Engineer: What is the target, and where does the antibody sit on it?

Analyst: It is a BolA family transcriptional regulator from Pseudomonadota, possibly just one domain. The site is mostly helical, with a short loop on one side and a strand on another. All structures and binding outcomes here come from computation, not measurement.

Engineer: The target sequence is: MHPDEIKKMIESNIPDSEVVVTGDGRHFEATVISSLFEGMSLLARQRHVYGTLGDNIHNGNIHALSIKAKTPSDRT

The starting antibody Fv is: VH: EVKLVESGGGLVKPGGSLKLSCAASGFTLKRYAMSWIRQTPEKRLEWVATIFALPDFTYYPDSVKGRFTISKDNARNTLYLQMSSLRSGDTALYYCTRLSFTIGAMIVWGQGTTVTVSS VL: DVLMTQTPLSLPVSLGDQASISCRSSQSLLDSNYGNTLEWYLQKPGQSPKLLIYKRSRRVSGVPDRFSGSGSGTDFTLKISRVEAEDLGVYYCFQDNRYYLTFGSGTKLEIK

The two are predicted to dock like this:
């Protein structure tokens, strides 16, 4: 799976987000910045980002995904 | 069968260090978010640390941040908790747990290992 | 941080009674995607905690239907319609949605 496809899924389901995805086609890193995450635990943020990817985790198109989910105030 | 077994607890002096282990069997540790939860002598449950599926992504409450490090060795299917600068308030029974994002909960718990911090 | 307040701290009952345990959070536990993100755990004597209820009202497989969770936002209740001896122990509410991961102080269910 291409990183741009993952980026598109996240952006489509978390509006007004800034998303960067890198990866080798199976293992990916995503940085997601959104005000949606204000007050959420890191675990809740993980659930929201994983939820944007539908079946791609279960079917193996995404073997591993590292998520850094931040608020705009967490940006550095 | 899915199982978690903690070890490495013991008696330690204030300011000391201890490394706890959690051996996982029946599943691949690499694929799961894992946590350490402790139970104080007063029977309160406290979250201590979480590591997500990739080992460089961790998080902690302020009470242990900078003193405790959660890690995992995927080759040995083992979760660790490195504790340093221990205080009497860290005395507890330490459980490891496996998280499930689909259920949203900690459904697999070990039996715990006891850490006693006493002079 | 989210404070999780459980009442009562101790609940003596007779077998067959209804039991009701309250958990109040200092902030709403409602999630836009996952609903009310409140869980209940039971720790029986000499055992590790076990999940009974997740997403406020969903029973884990194998949990009897005499256990029910209800509530919304900041106020939640666990009910046991007919207490059995196997239900004795300490009940904890838990949230993992706001800021950190937080347990309630516990409610000991015991025979009177």
């Amino acid at each position: 799976m291409h990183p741009d496809e993952i980026k598109k899924m996240i952006e489509s389901n978390i509006p007004d987000s800034e998303v960067v995805v890198t990866g080798d086609g199976r293992h990916f890193e995503a940085t997601v910045i959104s005000s949606l995450f204000e007050g959420m635990s890191l675990l809740a943020r993980q659930r929201h980002v994983y939820g944007t990817l539908g079946d791609n985790i279960h079917n193996g198109n995404i073997h591993a995904l590292s998520i850094k989910a931040k608020t705009p105030s967490d940006r550095t | 069968e899915v199982k978690l077994v903690e070890s490495g607890g013991g008696l330690v002096k204030p300011g000391g260090s201890l490394k706890l282990s959690c051996a996982a069997s029946g599943f691949t540790l690499k694929r799961y978010a894992m946590s350490w939860i402790r139970q104080t002598p007063e029977k309160r449950l406290e979250w201590v640390a979480t590591i997500f599926a990739l080992p460089d992504f961790t998080y902690y409450p302020d009470s242990v941040k900078g003193r405790f490090t959660i890690s995992k060795d995927n080759a040995r299917n083992t979760l660790y908790l490195q504790m340093s600068s221990l205080r009497s308030g860290d005395t507890a029974l330490y459980y490891c747990t496996r998280l499930s994002f689909t259920i949203g909960a900690m459904i697999v718990w070990g039996q715990g290992t006891t850490v006693t911090v006493s002079s | 941080d989210v404070l999780m307040t459980q009442t009562p701290l101790s609940l003596p009952v007779s077998l067959g009674d209804q039991a009701s345990i309250s958990c109040r959070s200092s902030q709403s536990l409602l999630d836009s995607n996952y609903g009310n993100t409140l869980e209940w755990y039971l720790q029986k004597p000499g055992q590790s905690p076990k999940l009974l209820i997740y997403k406020r009202s969903r029973r884990v497989s194998g949990v009897p239907d005499r256990f029910s969770g209800s509530g919304s936002g900041t106020d939640f209740t666990l009910k046991i319609s007919r207490v059995e001896a196997e239900d004795l122990g300490v009940y904890y509410c838990f949230q993992d949605n706001r800021y950190y991961l937080t347990f309630g102080s516990g409610t000991k269910l015991e025979i009177k």

H: and L: mark heavy and light chain residues, target residues have no prefix, and numbering is sequential along each chain. Each round edits the parent, the best design so far. What does H:F101Q+H:G104F+L:D31V do?

Analyst: H:F101 lies against L43, Q46, R47 and Y50, H:G104 has no steady contact, and L:D31 hydrogen-bonds to H48. Predicted affinity rises, making this the parent. H:F104 takes over the patch that position 101 vacates, and L:V31 meets M40. The ring may fit better from its new position, though no edit can be credited separately.

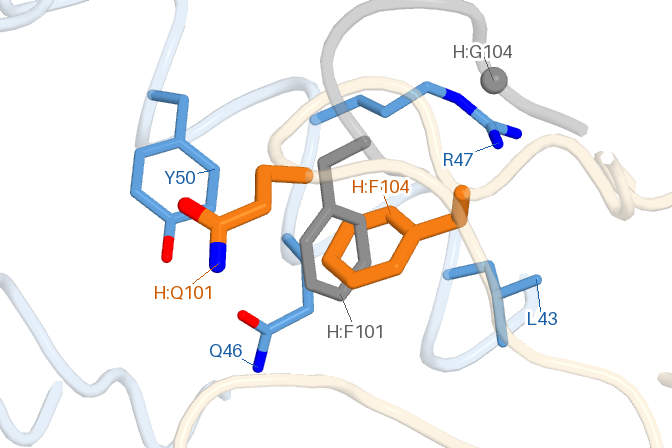
H:G104F and H:F101Q near L43, Q46, R47 and Y50, the old binder laid onto the new pose, with old side chains gray, new ones orange and target residues blue. The close-ups each come from a single predicted structure, whose polar contacts are dashed; the description keeps to bonds found in a majority of the models.

Engineer: What about H:L99Y?

Analyst: This CDR-H3 leucine only grazes L43. The variant is predicted to bind far worse and has no reliable placement on the target. There may be too little room for a tyrosine ring.

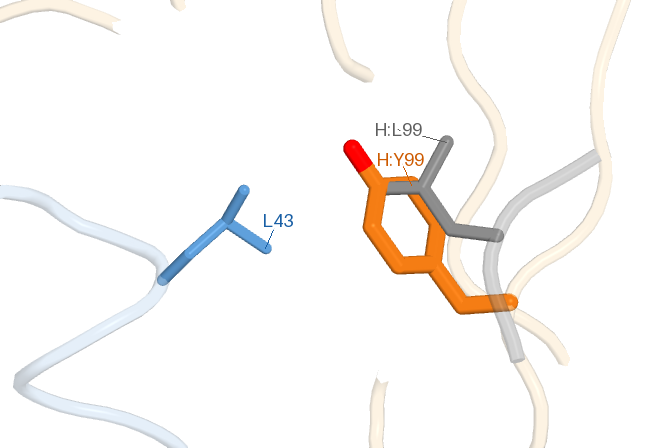
H:L99Y beside L43.

Engineer: And L:N97L+L:R98Y, in CDR-L3?

Analyst: L:N97 hydrogen-bonds to R47 and pairs backbones with S41, while L:R98 brushes G39 and S41. The calculation favors the pair, and both are kept. L:L97 retains the backbone bond and rests on M40, while L:Y98 stays peripheral. Leucine against methionine is a plausible hydrophobic gain, but the edits are not tested apart.

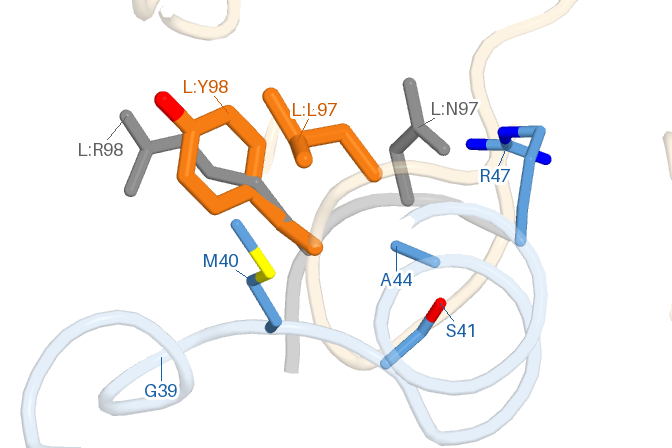
L:N97L and L:R98Y with G39, M40, S41, A44 and R47.

Engineer: How does H:P55N fare?

Analyst: The proline, in CDR-H2, sits against S66 and I67 on the strand. The variant is expected to be a weaker binder, although asparagine hydrogen-bonds to S66 and the I67 backbone. Those bonds may not repay the loss of proline's rigidity.

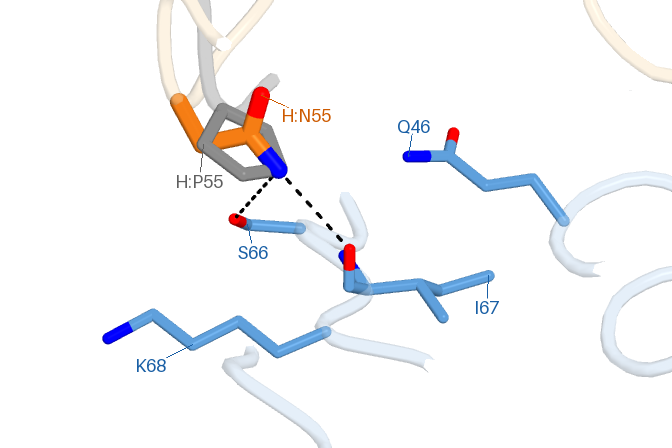
H:P55N among Q46, S66, I67 and K68.

Engineer: What happens with L:V31I?

Analyst: The valine now touches M40 and H48 only lightly. Predicted affinity falls sharply. Isoleucine just skims H48, and H:I103 stops resting against R47. These small shifts do not explain so large a drop.

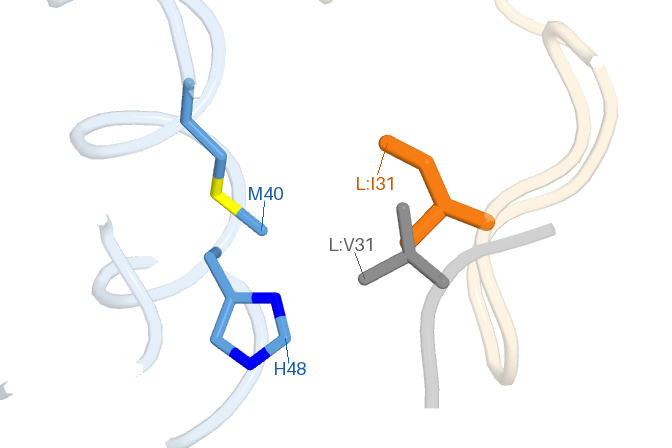
L:V31I near M40 and H48.

Engineer: Take H:L99G+L:L97I+L:Y99R.

Analyst: H:L99 grazes L43, L:L97 contacts M40 and the S41 backbone, and L:Y99 brushes G39, M40 and S41. The calculation strongly disfavors the set and yields no trustworthy complex. Glycine could leave a cavity, or branching at position 97 could disturb the backbone pairing, but the causes cannot be separated.

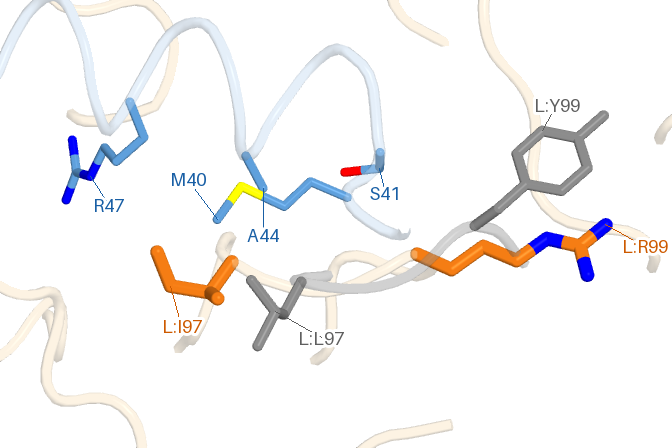
L:L97I and L:Y99R with M40, S41, A44 and R47.

Engineer: What of L:Y34I+L:L101V?

Analyst: L:Y34 leans on R47, and L:L101 on L43. This design is predicted to bind much worse, with its position left uncertain. Both replacements are smaller and branch near the backbone, so they may fail to reach those partners.

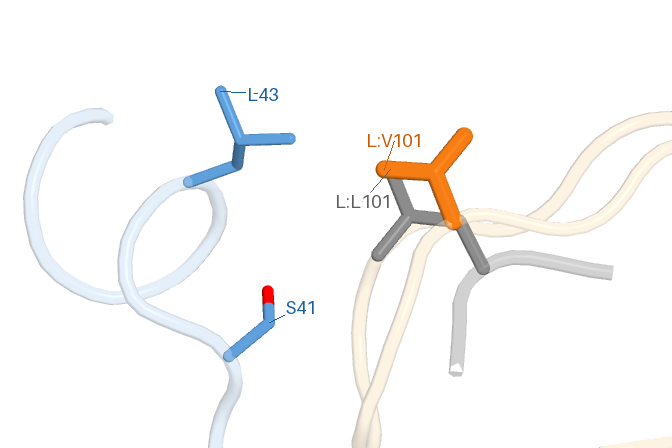
L:L101V near S41 and L43.

Engineer: And H:T102I?

Analyst: The threonine nestles against Y50 and I57 and hydrogen-bonds to H58. Predicted affinity falls. Isoleucine touches I57 and H58 but loses Y50 and the hydrogen bond. This spot seems to suit a small side chain with a hydroxyl.

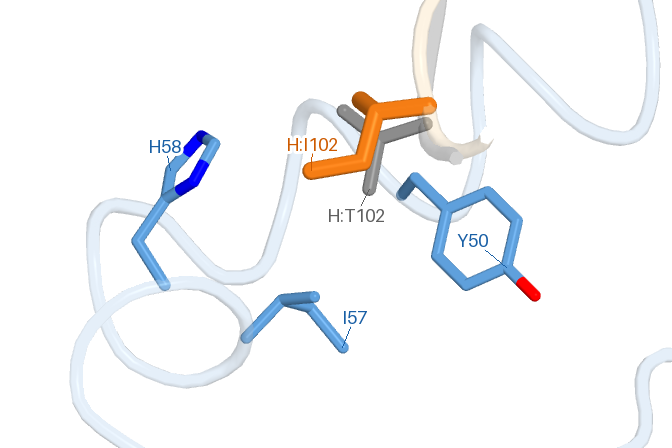
H:T102I with Y50, I57 and H58.

Engineer: What does H:F52L do?

Analyst: H:F52 covers L42, L43 and Q46. The edit is predicted to bind better and joins the parent. Leucine keeps those partners, while nearby H:L54 gains backbone hydrogen bonds to Q46 and I67. The smaller side chain probably lets CDR-H2 settle against the strand.

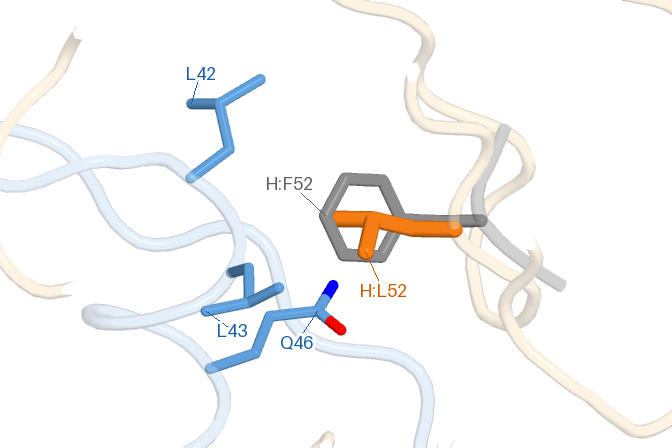
H:F52L against L42, L43 and Q46.

Engineer: How about H:P55N+H:I103H+L:T37S?

Analyst: H:P55 rests on S66, the H:I103 backbone bonds to R47, and L:T37 is at the fringe of R47. A much weaker binder is expected. H:H103 keeps the backbone bond, L:S37 bonds to R47, and H:N55 bonds to the I67 backbone. However, H:L54 loses its bonds to Q46 and I67, suggesting that CDR-H2 is displaced.

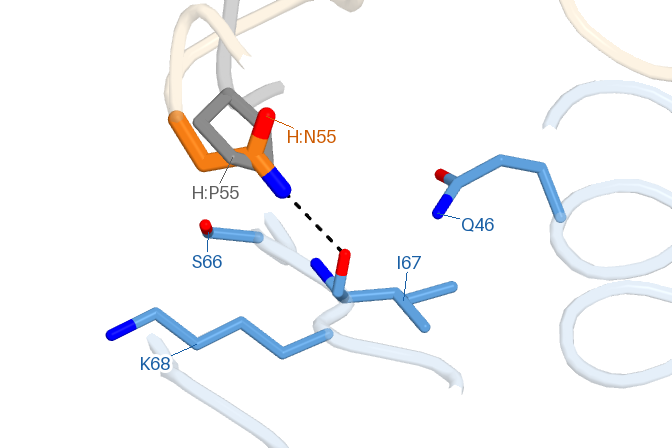
H:P55N with Q46, S66, I67 and K68.

Engineer: And L:T37S alone?

Analyst: The threonine makes only glancing contact with R47. Predicted affinity is essentially unchanged, so the parent stays. Serine gains a hydrogen bond to R47 while H:T102 lets go of H58, perhaps an even trade. The previous drop therefore probably owes more to the heavy chain edits.

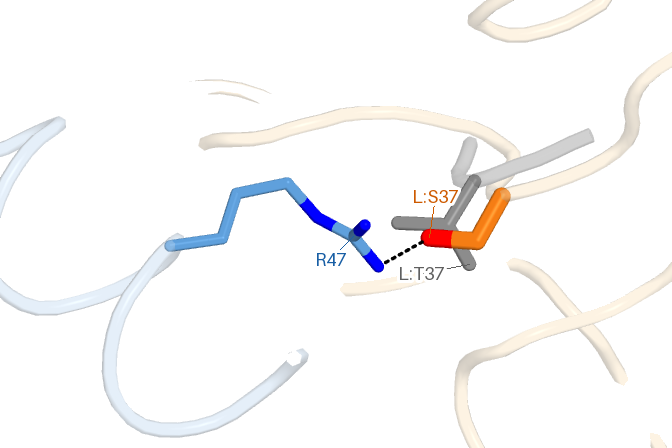
L:T37S beside R47.

Engineer: What comes of H:F104W?

Analyst: H:F104 spans L43, Q46, R47 and Y50. The calculation disfavors tryptophan. It reaches the same residues, but H:T102 loses Y50, I57 and its bond to H58. The larger ring seems to push its neighbor away.

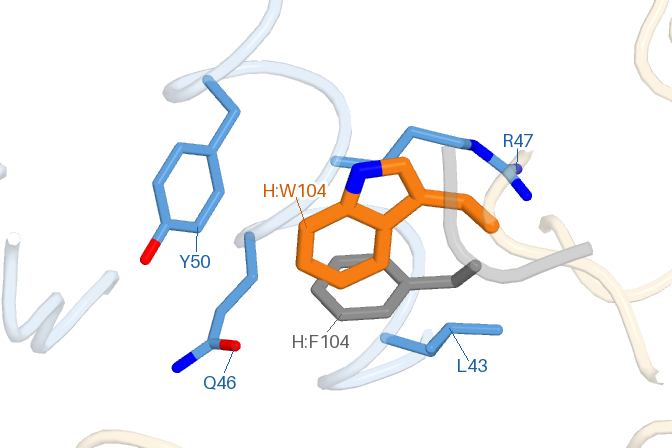
H:F104W against L43, Q46, R47 and Y50.

Engineer: Consider H:A33P+H:A105E+L:L30Y.

Analyst: None of the old residues has a lasting target contact. Predicted affinity falls steeply. H:P33 reaches L43 and the other new side chains stay clear of the target, yet H:T102 loses I57 and H58. The edits may reshape the loops indirectly.

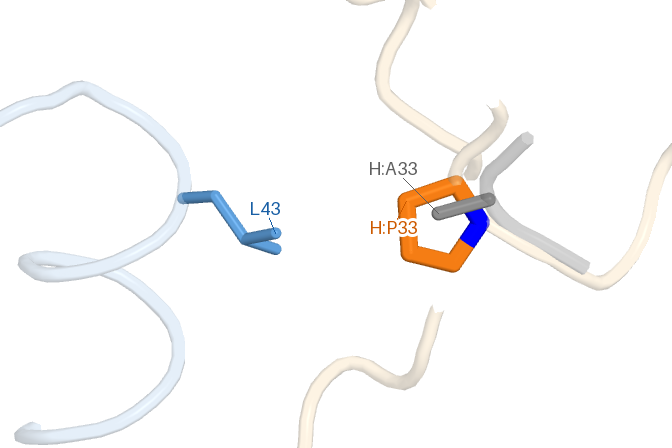
H:A33P near L43.

Engineer: What about H:P55N+L:V60A?

Analyst: The proline touches S66, and L:V60 is away from the target. The pair is predicted to bind worse. L:A60 makes no contact, and H:N55 again bonds to the I67 backbone, while H:L52 loses L42 and L43 and H:L54 loses its Q46 bond. That fits a role for proline in shaping CDR-H2.

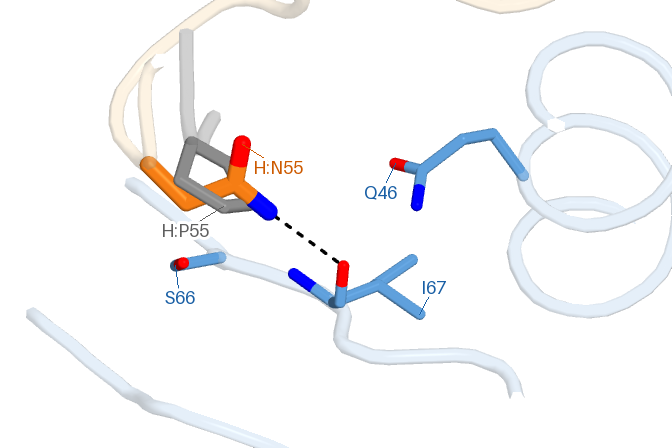
H:P55N with Q46, S66 and I67.

Engineer: And L:Y34E+L:L97W+L:L101Y?

Analyst: L:Y34 lies along R47, L:L97 engages M40 and S41, and L:L101 skims S41 and L43. This is expected to be a far weaker binder, and no dependable arrangement emerges. Glutamate might complement arginine's charge, but it removes a ring, and the bulky aromatics may crowd CDR-L3.

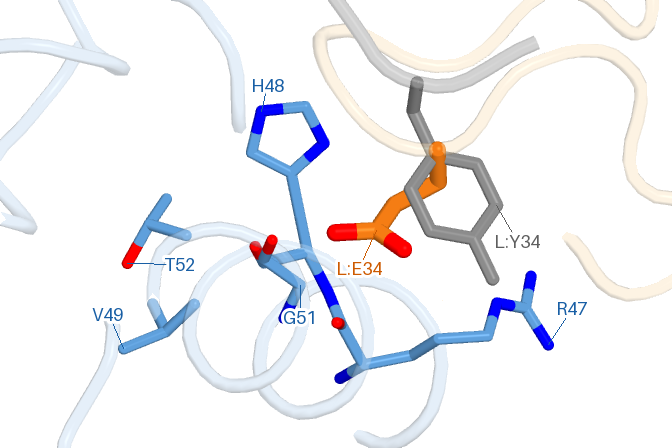
L:Y34E with R47, H48, V49, G51 and T52, the variant laid onto the earlier design's pose.

Engineer: How does H:P55H+H:L99I+L:T37I fare?

Analyst: H:P55 contacts S66, while H:L99 and L:T37 brush L43 and R47 respectively. The set is heavily disfavored by the calculation, which cannot place it with confidence. Every replacement of H:L99 so far shares that fate, hinting at a need for leucine's shape, though only tyrosine is tested alone.

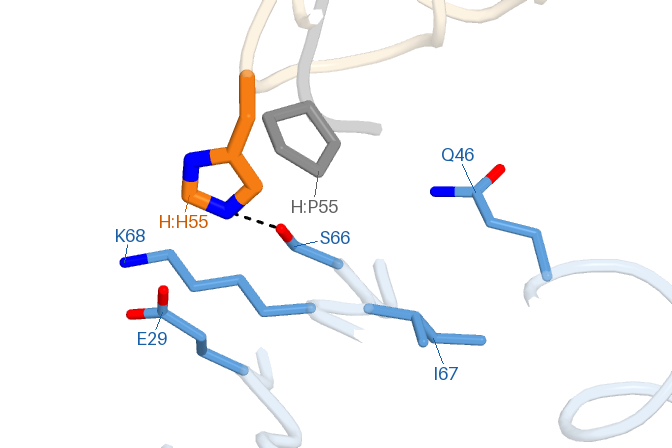
H:P55H among E29, Q46, S66, I67 and K68.

Engineer: What does H:P55N+L:Y34K give?

Analyst: The proline sits on S66 and the tyrosine on R47. Predicted affinity falls a long way. H:N55 bonds to the I67 backbone, H:L52 again loses L42 and L43, and L:K34 contacts H48 instead of R47. Repulsion between lysine and arginine may add to the cost of losing proline.

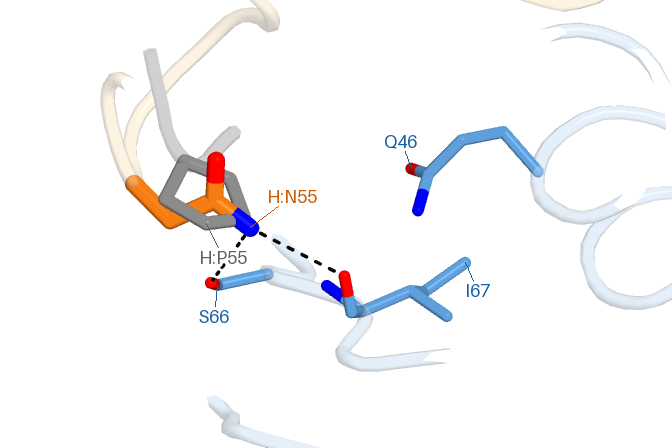
H:P55N near Q46, S66 and I67.

Engineer: And H:A53P+L:Y34K?

Analyst: H:A53 has no steady partner, and L:Y34 flanks R47. The variant is predicted to bind far worse. Lysine again turns to H48. H:P53 makes no contact, but adjacent H:L54 loses L65 and its bonds to Q46 and I67. Proline here may distort the loop, though the lysine could share the blame.

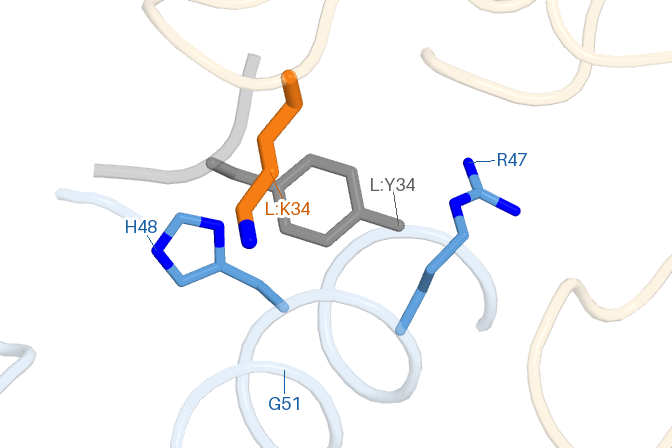
L:Y34K with R47, H48 and G51.

Engineer: Which design is best overall?

Analyst: The one carrying H:F52L+H:F101Q+H:G104F+L:D31V+L:N97L+L:R98Y. It is predicted to bind far better than the start, with a confidently modelled interface.

Its sequence is: VH: EVKLVESGGGLVKPGGSLKLSCAASGFTLKRYAMSWIRQTPEKRLEWVATILALPDFTYYPDSVKGRFTISKDNARNTLYLQMSSLRSGDTALYYCTRLSQTIFAMIVWGQGTTVTVSS VL: DVLMTQTPLSLPVSLGDQASISCRSSQSLLVSNYGNTLEWYLQKPGQSPKLLIYKRSRRVSGVPDRFSGSGSGTDFTLKISRVEAEDLGVYYCFQDLYYYLTFGSGTKLEIK

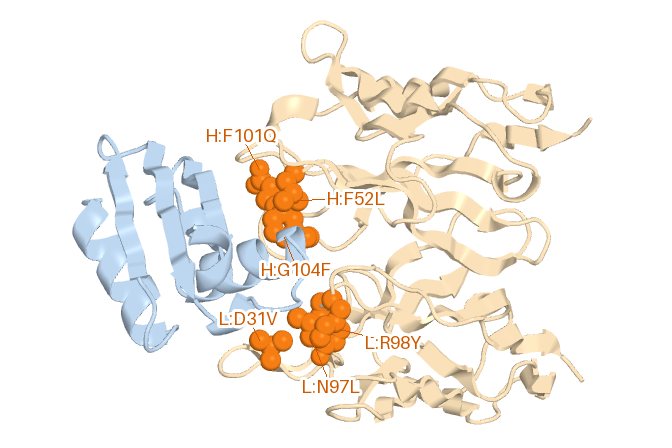
The whole final complex, target pale blue and binder pale orange, with side chains that differ from the start as orange spheres.

Engineer: So what does this target want from a binder?

Analyst: The predictions favor moderately sized hydrophobic side chains on the helical face. Phenylalanine at H:104 covers L43, Q46, R47 and Y50, with tryptophan apparently too large, and leucine at H:52 covers L42, L43 and Q46. At the edges, they favor threonine at H:102 for H58, and proline at H:55 beside the H:L54 backbone bond to I67.

On the light chain, the favored design holds R47 with the L:D96 salt bridge and the L:Y34 ring. L:L97 rests on M40, and the CDR-L3 backbone bonds to G39 and S41.

The predictions argue against tyrosine at H:99 and isoleucine at L:31, despite the slight contacts there. They also disfavor replacing L:Y34, though that is seen only alongside other edits, and giving up H:P55 for a side chain that offers extra hydrogen bonds.